Substitutions in a minibinder for a PIN domain protein

The target is a PIN domain-containing protein from Actinomycetes.

Target sequence: MRNVIFLDTSVVCNIIPVPGLDQNSEEIKLEMANQMKSGTDFILPITTVIETGNHIAQVPNGDLRRTTAERFRSTLQMVIEGKAPWILHDIPWDKDFLMRFLAGAGTGSTYVEHATSQVGAGDLCILTEREQYADRTGINAGIWTLDRGLDAYNL

Starting binder: RRRRRINFDDFPDDTQAFLRTLKGAPGDEAMSRLEETFGDVLSPDDFEILRRLLSGDGPINESMIKFIYLLIILAYQSN

This is the structural model for those sequences.
Amino acid sequence: MRNVIFLDTSVVCNIIPVPGLDQNSEEIKLEMANQMKSGTDFILPITTVIETGNHIAQVPNGDLRRTTAERFRSTLQMVIEGKAPWILHDIPWDKDFLMRFLAGAGTGSTYVEHATSQVGAGDLCILTEREQYADRTGINAGIWTLDRGLDAYNL
Amino acid sequence: RRRRRINFDDFPDDTQAFLRTLKGAPGDEAMSRLEETFGDVLSPDDFEILRRLLSGDGPINESMIKFIYLLIILAYQSN
């Protein structure tokens, strides 16, 4: 059985770490080590990149903001070069993606219903990527998050 | 005994070359070599993570090398 896990922003912020969003850093890294021993592949979604970058830009201390951005830059460069333990899900931003997103990505609730219940668009984008991944590969990927809203759809 | 040094001006190339020598090695051998080489860079918490990763009977694979590399890069850039 192949394990695949989508990384959300809360997890990536703990790994970088992003000051102020790193309270679980050691626990997250230990669990990542456990998952890698079990043969899990990790996917880095674009919304996680955007949201992590936004959090880094909000770090109040300028020196910490700079060094945190350097760590994130280095991590993304490693992903680009195929040297990171995380891989890109090569998902086109297209009509099919948006149609799935608006339909609610197979969750049984539409985008409007999710937004009404205060589920963020980034969370729904990750679910949409997972649905497309499952259609392409037959693999029902997990989602690793510290966010209770997104965790409700994990498996 | 003197520690092996990594040239930080050529950090990515030297580190990748070193880490490639760990591929296929037993976990305890790799752990000893990582402590010798990166003991001044990695924290005790980082070494606890590495012990978790490298425990067990399996040989070190490419994905593990990538995670070790990530930990080293992040530690180096935490100054």

Every structure and binding effect described here is computed rather than measured.

Imagine a binder that differs from the starting design only by Asp45Ser/Ser63Gln. How would its affinity compare? It is predicted to be higher. Asp45, in the binder's third helix, holds a negative charge beside the target's Glu26, whereas serine offers a hydrogen bond. In the fourth helix, Ser63 only grazes the target's Met36 and Pro85, while the longer glutamine rests against both and hydrogen-bonds to the Thr40 backbone. Either change could explain the gain, and both carry forward.

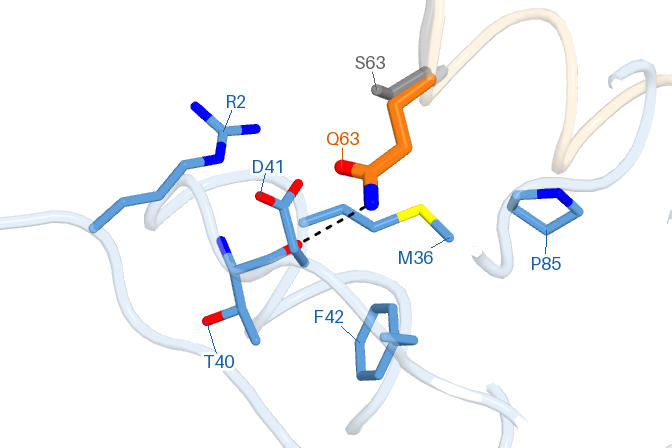
Ser63Gln near the target's Met36, Thr40 and Pro85, with the old side chain gray, the new one orange and target residues blue. Here and below, any dashes link polar atoms that lie close in one sampled model; some don't hold up in repeat predictions, and the text doesn't count them.

Is binding worse or better with Ile49Glu/Tyr69Met? The prediction is worse. Glu49 forms a salt bridge with the target's Lys29 but gives up isoleucine's contact with Leu30, and the binder's Ser45 loses its hydrogen bond. Met69 keeps tyrosine's partners. Nonpolar contact may matter more than a charge pair at position 49. Like every pair that brings no improvement, this one is dropped.

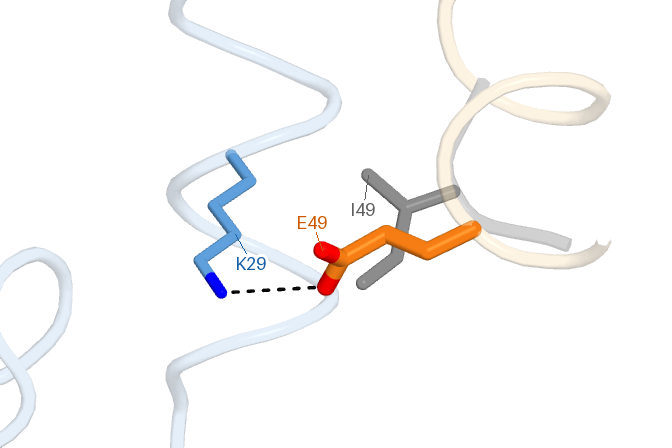
Ile49Glu beside the target's Lys29, with the old binder laid onto the new pose.

What happens to affinity when Leu53Ile/Leu74Arg is introduced? Predicted affinity falls sharply. Ile53, in the third helix, loses leucine's contact with the target's Met36. Arg74, in the fourth, trades the target's Ile15 for Ile16 and brings a positive charge against its Arg71, probably a poor match.

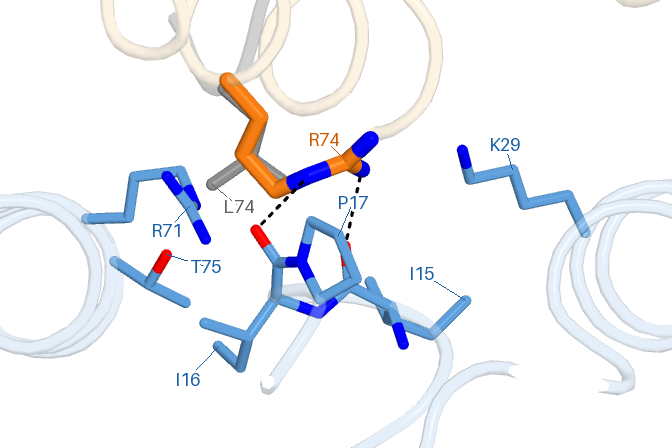
Leu74Arg among the target's Ile15, Ile16 and Arg71.

Is the Phe67Arg/Leu74Ile variant a poorer binder than the best design so far? Yes, it is predicted to be far poorer. Phe67 normally lies against the target's Met32, Ala33, Met36 and Pro85, a nonpolar patch unlikely to welcome a charge. The variant cannot be placed reliably, so its contacts are unknown.

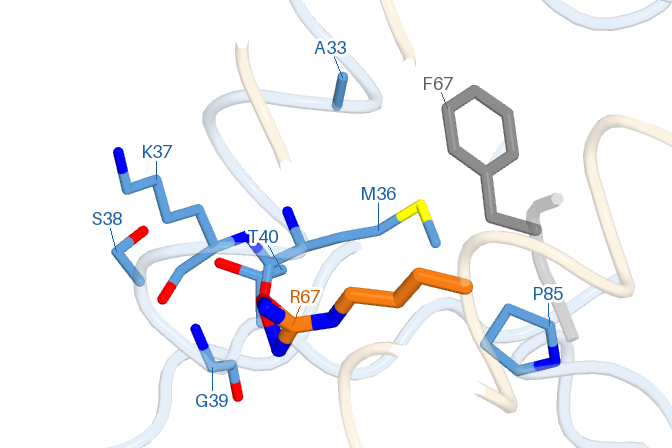
Phe67Arg with the target's Ala33, Met36 and Pro85.

Does Ser45His/Ser78Asp gain or lose affinity? It is expected to lose affinity. His45 touches the target's Glu26 without serine's hydrogen bond, and the binder's Gln63 loses its own bond too. These losses may outweigh the salt bridge that Asp78 makes with the target's Arg71, which serine only brushes.

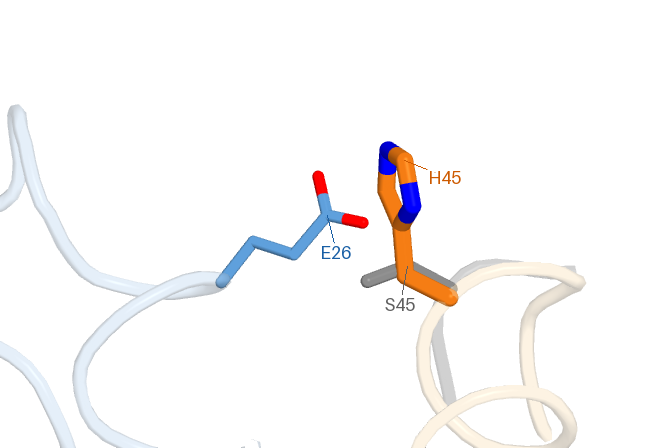
Ser45His beside the target's Glu26.

Suppose the best design so far takes on Gln63Asn/Lys66Met. How would its affinity compare? Computed affinity is lower. The shorter Asn63 no longer bonds to the target's Thr40 backbone. Met66 still lies along the target's Lys83, Ala84 and Pro85 but cannot replace lysine's hydrogen bond to the Gly82 backbone. Both changes remove a polar anchor, a plausible cause.

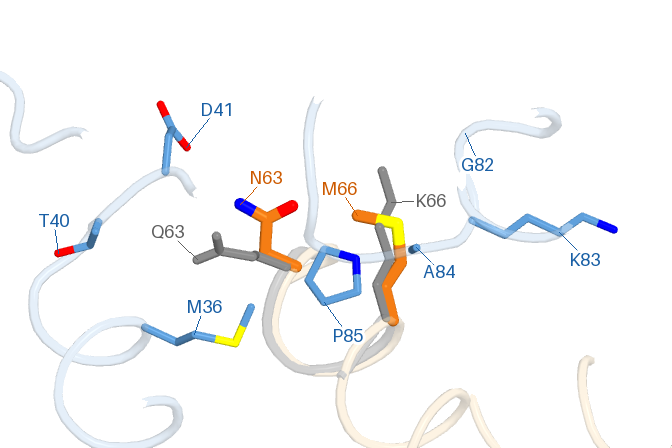
Gln63Asn/Lys66Met near the target's Thr40, Gly82 and Pro85.

Is binding worse or better with Gln16Glu/Leu53Tyr? Modelled binding is worse. Glu16, in the first helix, turns a faint contact with the target's Lys83 into a salt bridge. Tyr53 keeps leucine's partners and adds the target's Lys37, but the binder's Arg52 lets go of the target's Ala33 and Asn34, perhaps displaced by the ring.

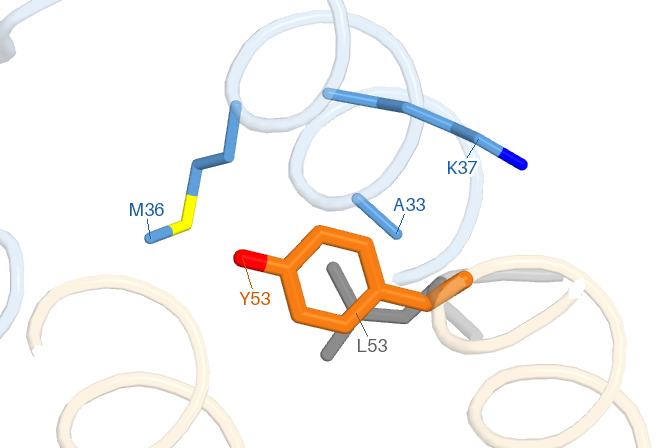
Leu53Tyr against the target's Ala33, Met36 and Lys37.

What does Leu53Trp/Ser78Tyr do to affinity? It drops steeply in the prediction. Trp53 hydrogen-bonds to the target's Ala33 backbone but leaves Met36, while Tyr78 gains contact with the target's Pro17 and Arg71. The binder's Arg52 again loses partners, suggesting that bulk at position 53 disturbs its neighbour.

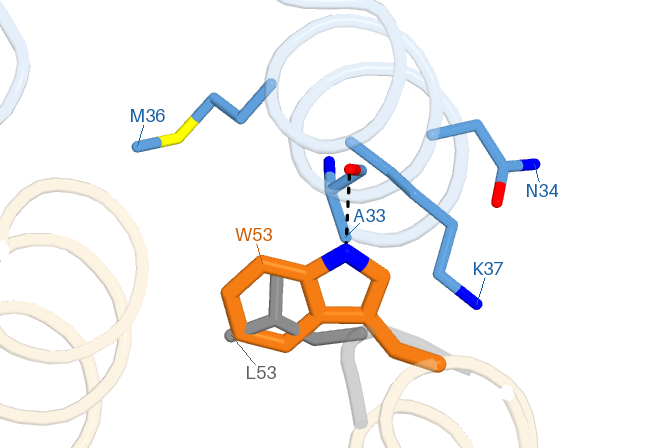
Leu53Trp near the target's Ala33, Asn34, Met36 and Lys37.

Is the Arg5Leu/Ser55Asp variant a poorer binder? No, it is predicted to be about equivalent. Leu5 removes a positive charge near the target's Arg66. In the loop after the third helix, Asp55 keeps the backbone hydrogen bond with the target's Lys37 but loses serine's side-chain bond. The effects may cancel or both be small, and neither substitution is kept.

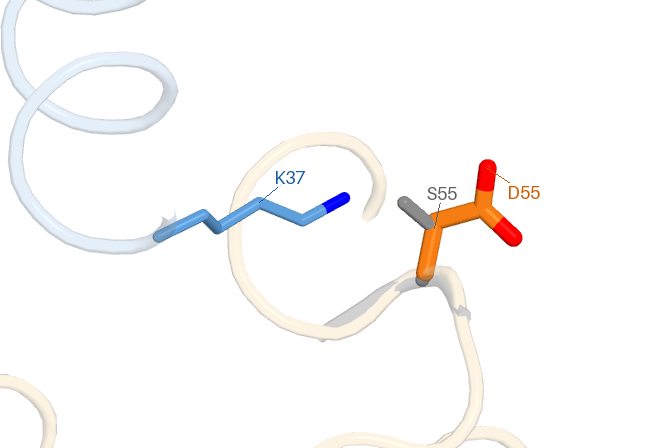
Ser55Asp beside the target's Lys37.

Does Leu53Phe/Leu70Gln gain or lose affinity? A large loss is predicted. Leu70, in the fourth helix, nestles among the target's Thr75, Met78, Pro85 and Trp86, and the polar glutamine loses Thr75 and Trp86. Phe53 loses the target's Met36 and, like the other rings, appears to unsettle the binder's Arg52. This round cannot separate the two costs.

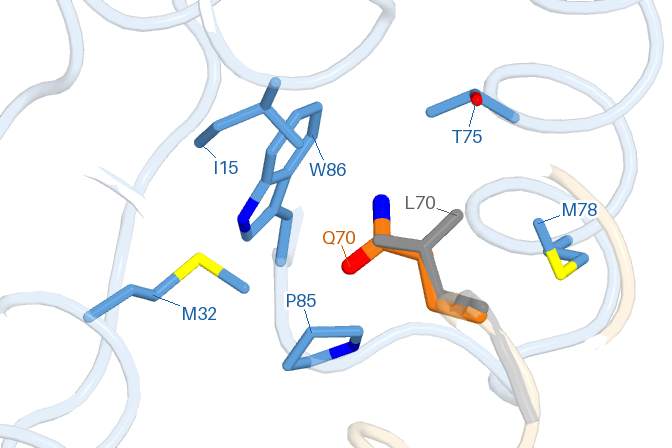
Leu70Gln among the target's Thr75, Met78, Pro85 and Trp86.

Imagine changing only Arg52Gln/Lys66Val. How would affinity compare? It is expected to be much lower. Gln52 retains arginine's contacts, while Val66 loses the bond to the target's Gly82, and packing thins at binder positions 53, 63 and 70. This again suggests that lysine's reach matters, though the contacts do not fully explain so large a drop.

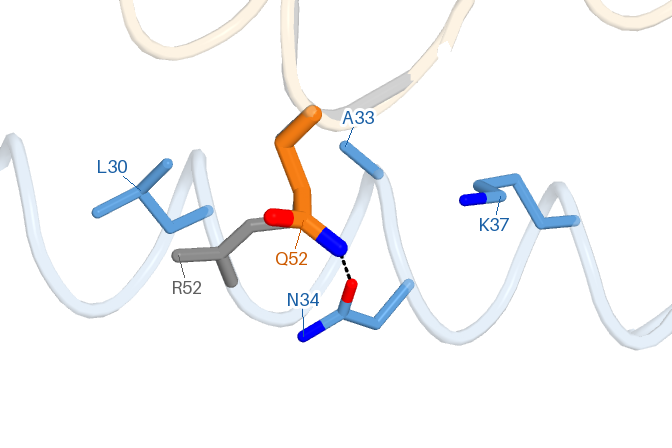
Arg52Gln along the target's Leu30, Ala33, Asn34 and Lys37.

Is binding worse or better with Gly56Arg/Leu70Phe? It is computed to be worse. Phe70 reaches the target's Ile15 but leaves Pro85. Arg56 leans on the target's Lys37, which loses its backbone hydrogen bonds with the binder's Arg52 and Ser55. Replacing a flexible glycine may distort this loop, or the ring may fit less well than leucine.

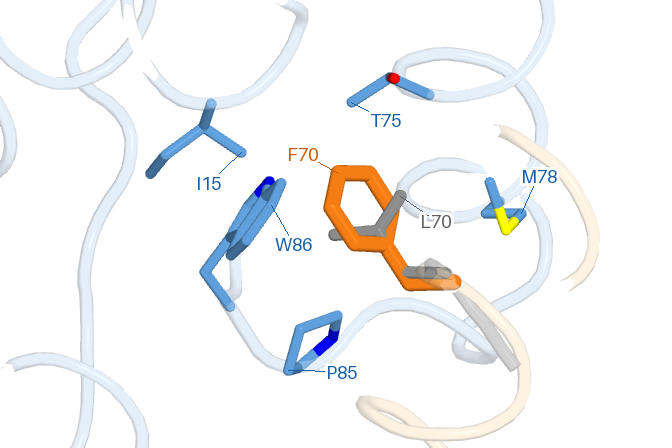
Leu70Phe among the target's Ile15, Met78, Pro85 and Trp86.

What happens to affinity with Ile49Phe/Phe67Trp? Predicted affinity falls a long way. Trp67 leaves the target's Ala33 and adds Ile15, Phe42 and Trp86, while Phe49 shifts from the target's Leu30 toward Met32 and Ala33. The binder's Ser45 and Arg52 lose contacts, so the larger rings may gain their new partners at the expense of the third helix's fit.

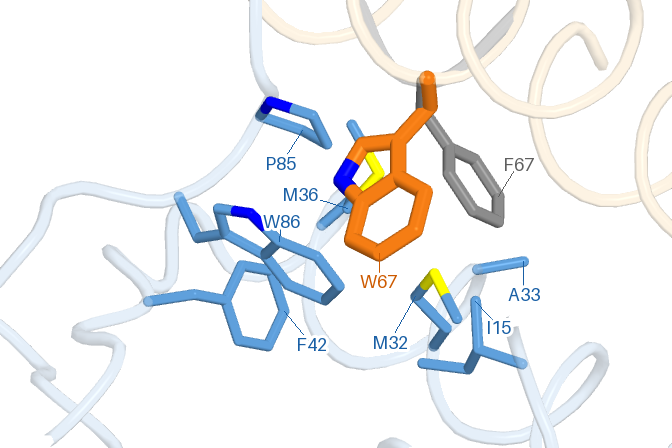
Phe67Trp among the target's Met32, Met36, Phe42 and Trp86.

Is the Phe8Ala/Phe67Arg variant a poorer binder? Yes, by a wide predicted margin. Ala8 removes a first-helix ring that touches the target's Gln77 and Met78, and Arg67 again replaces the ring facing the nonpolar patch. No dependable bound arrangement emerges. Both rounds with Arg67 end this way, which implicates it without isolating it.

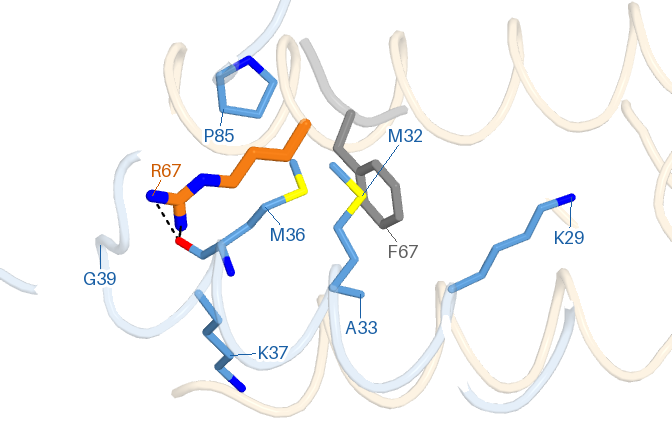
Phe67Arg with the target's Met32, Ala33, Met36 and Pro85.

Does Leu53Asn/Leu74Met gain or lose affinity? It loses heavily in the prediction. Polar Asn53 gives up the target's Met36, and the binder's Arg52 loses contacts even without a bulky neighbour, so leucine's particular shape may be what counts. Met74 moves off the target's Ile15 toward Ile16 and Thr75. New salt bridges elsewhere do not compensate.

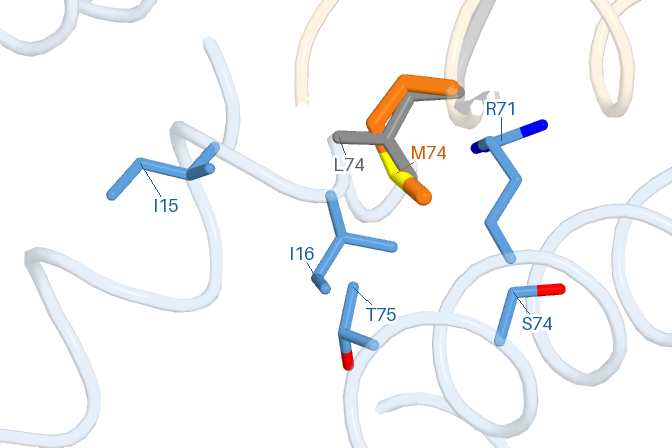
Leu74Met near the target's Ile15, Ile16, Arg71 and Thr75.

Picture the best design so far with Pro12Met/Gly58Gln. How would its affinity compare? It is predicted to be higher. Neither original residue touches the target steadily. From the loop, Gln58 hydrogen-bonds to the target's Lys37 backbone. In the first helix, Met12 skims the target's Met78, and the binder's Gln16 gains a bond to the target's Lys83. The new bonds plausibly outweigh contacts lost elsewhere, and both substitutions carry forward.

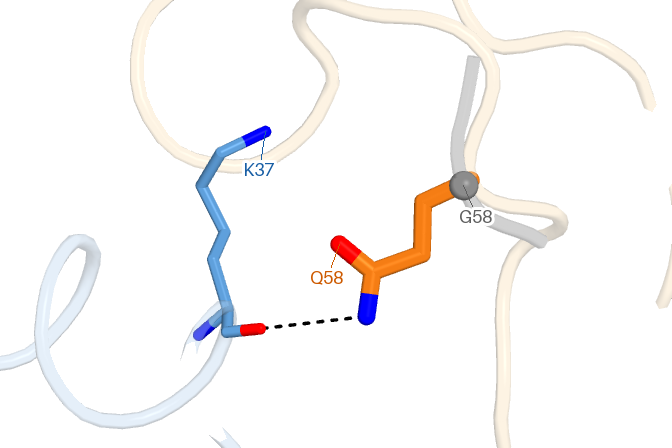
Gly58Gln beside the target's Lys37.

Is binding worse or better with Leu71Tyr/Leu74Ala? Modelled binding is much worse. Leu74 sits against the target's Ile15, Ile16 and Arg71, which alanine scarcely reaches, probably leaving a gap. Tyr71 keeps contact with the target's Lys29, bonds to its backbone and adds Met32, but the binder's Gln58 loses its hydrogen bond.

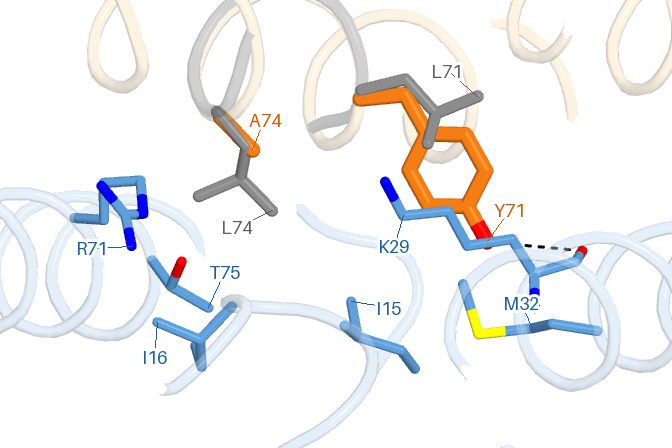
Leu71Tyr/Leu74Ala near the target's Ile15, Ile16, Lys29, Met32 and Arg71.

What happens to affinity when Gly56Gln/Gln77Asp is introduced? It is expected to fall. Asp77 preserves glutamine's contacts with the target's Arg71 and Ser74, and position 56 has no steady partner before or after, so direct contacts offer no explanation. The binder's Ser55 and Gln63 each lose a hydrogen bond, again hinting that the loop benefits from Gly56.

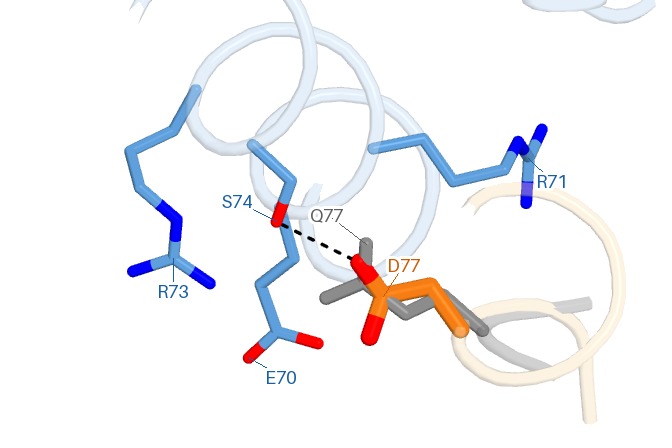
Gln77Asp near the target's Arg71 and Ser74.

The best design overall carries Pro12Met/Asp45Ser/Gly58Gln/Ser63Gln and is predicted to bind far better than the starting design.

Final binder: RRRRRINFDDFMDDTQAFLRTLKGAPGDEAMSRLEETFGDVLSPSDFEILRRLLSGDQPINEQMIKFIYLLIILAYQSN

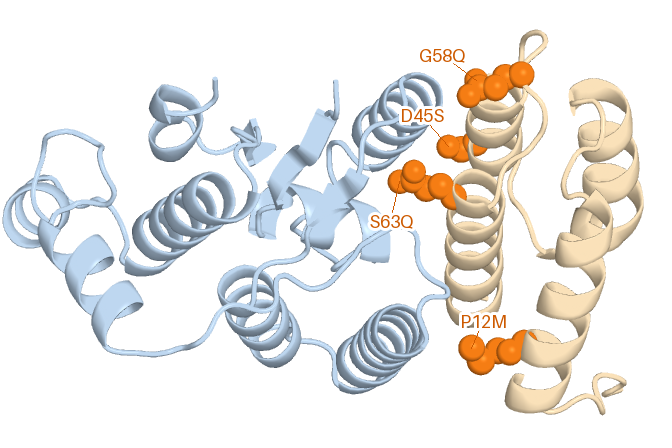
The whole final complex, with the target pale blue, the binder pale orange and the side chains that differ from the start as orange spheres.

The predictions favor a binder with a closely fitted nonpolar centre, although paired substitutions leave each position's role an inference. Phe67 covers the target's Met32, Ala33, Met36 and Pro85. Around it, Ile49 meets the target's Leu30, Leu53 its Met36, Leu70 its Trp86, and Leu74 its Ile15 and Ile16.

At the rim, they favor polar side chains of suitable length for hydrogen bonding: Ser45 for the target's Glu26, and Gln58, Gln63 and Lys66 for the target's backbone at Lys37, Thr40 and Gly82. The binder's Arg52 and Gly56 also appear worth keeping. The predictions argue against enlarging, shrinking or adding polarity to the central side chains, and against gaining a salt bridge at the cost of existing packing or hydrogen bonds.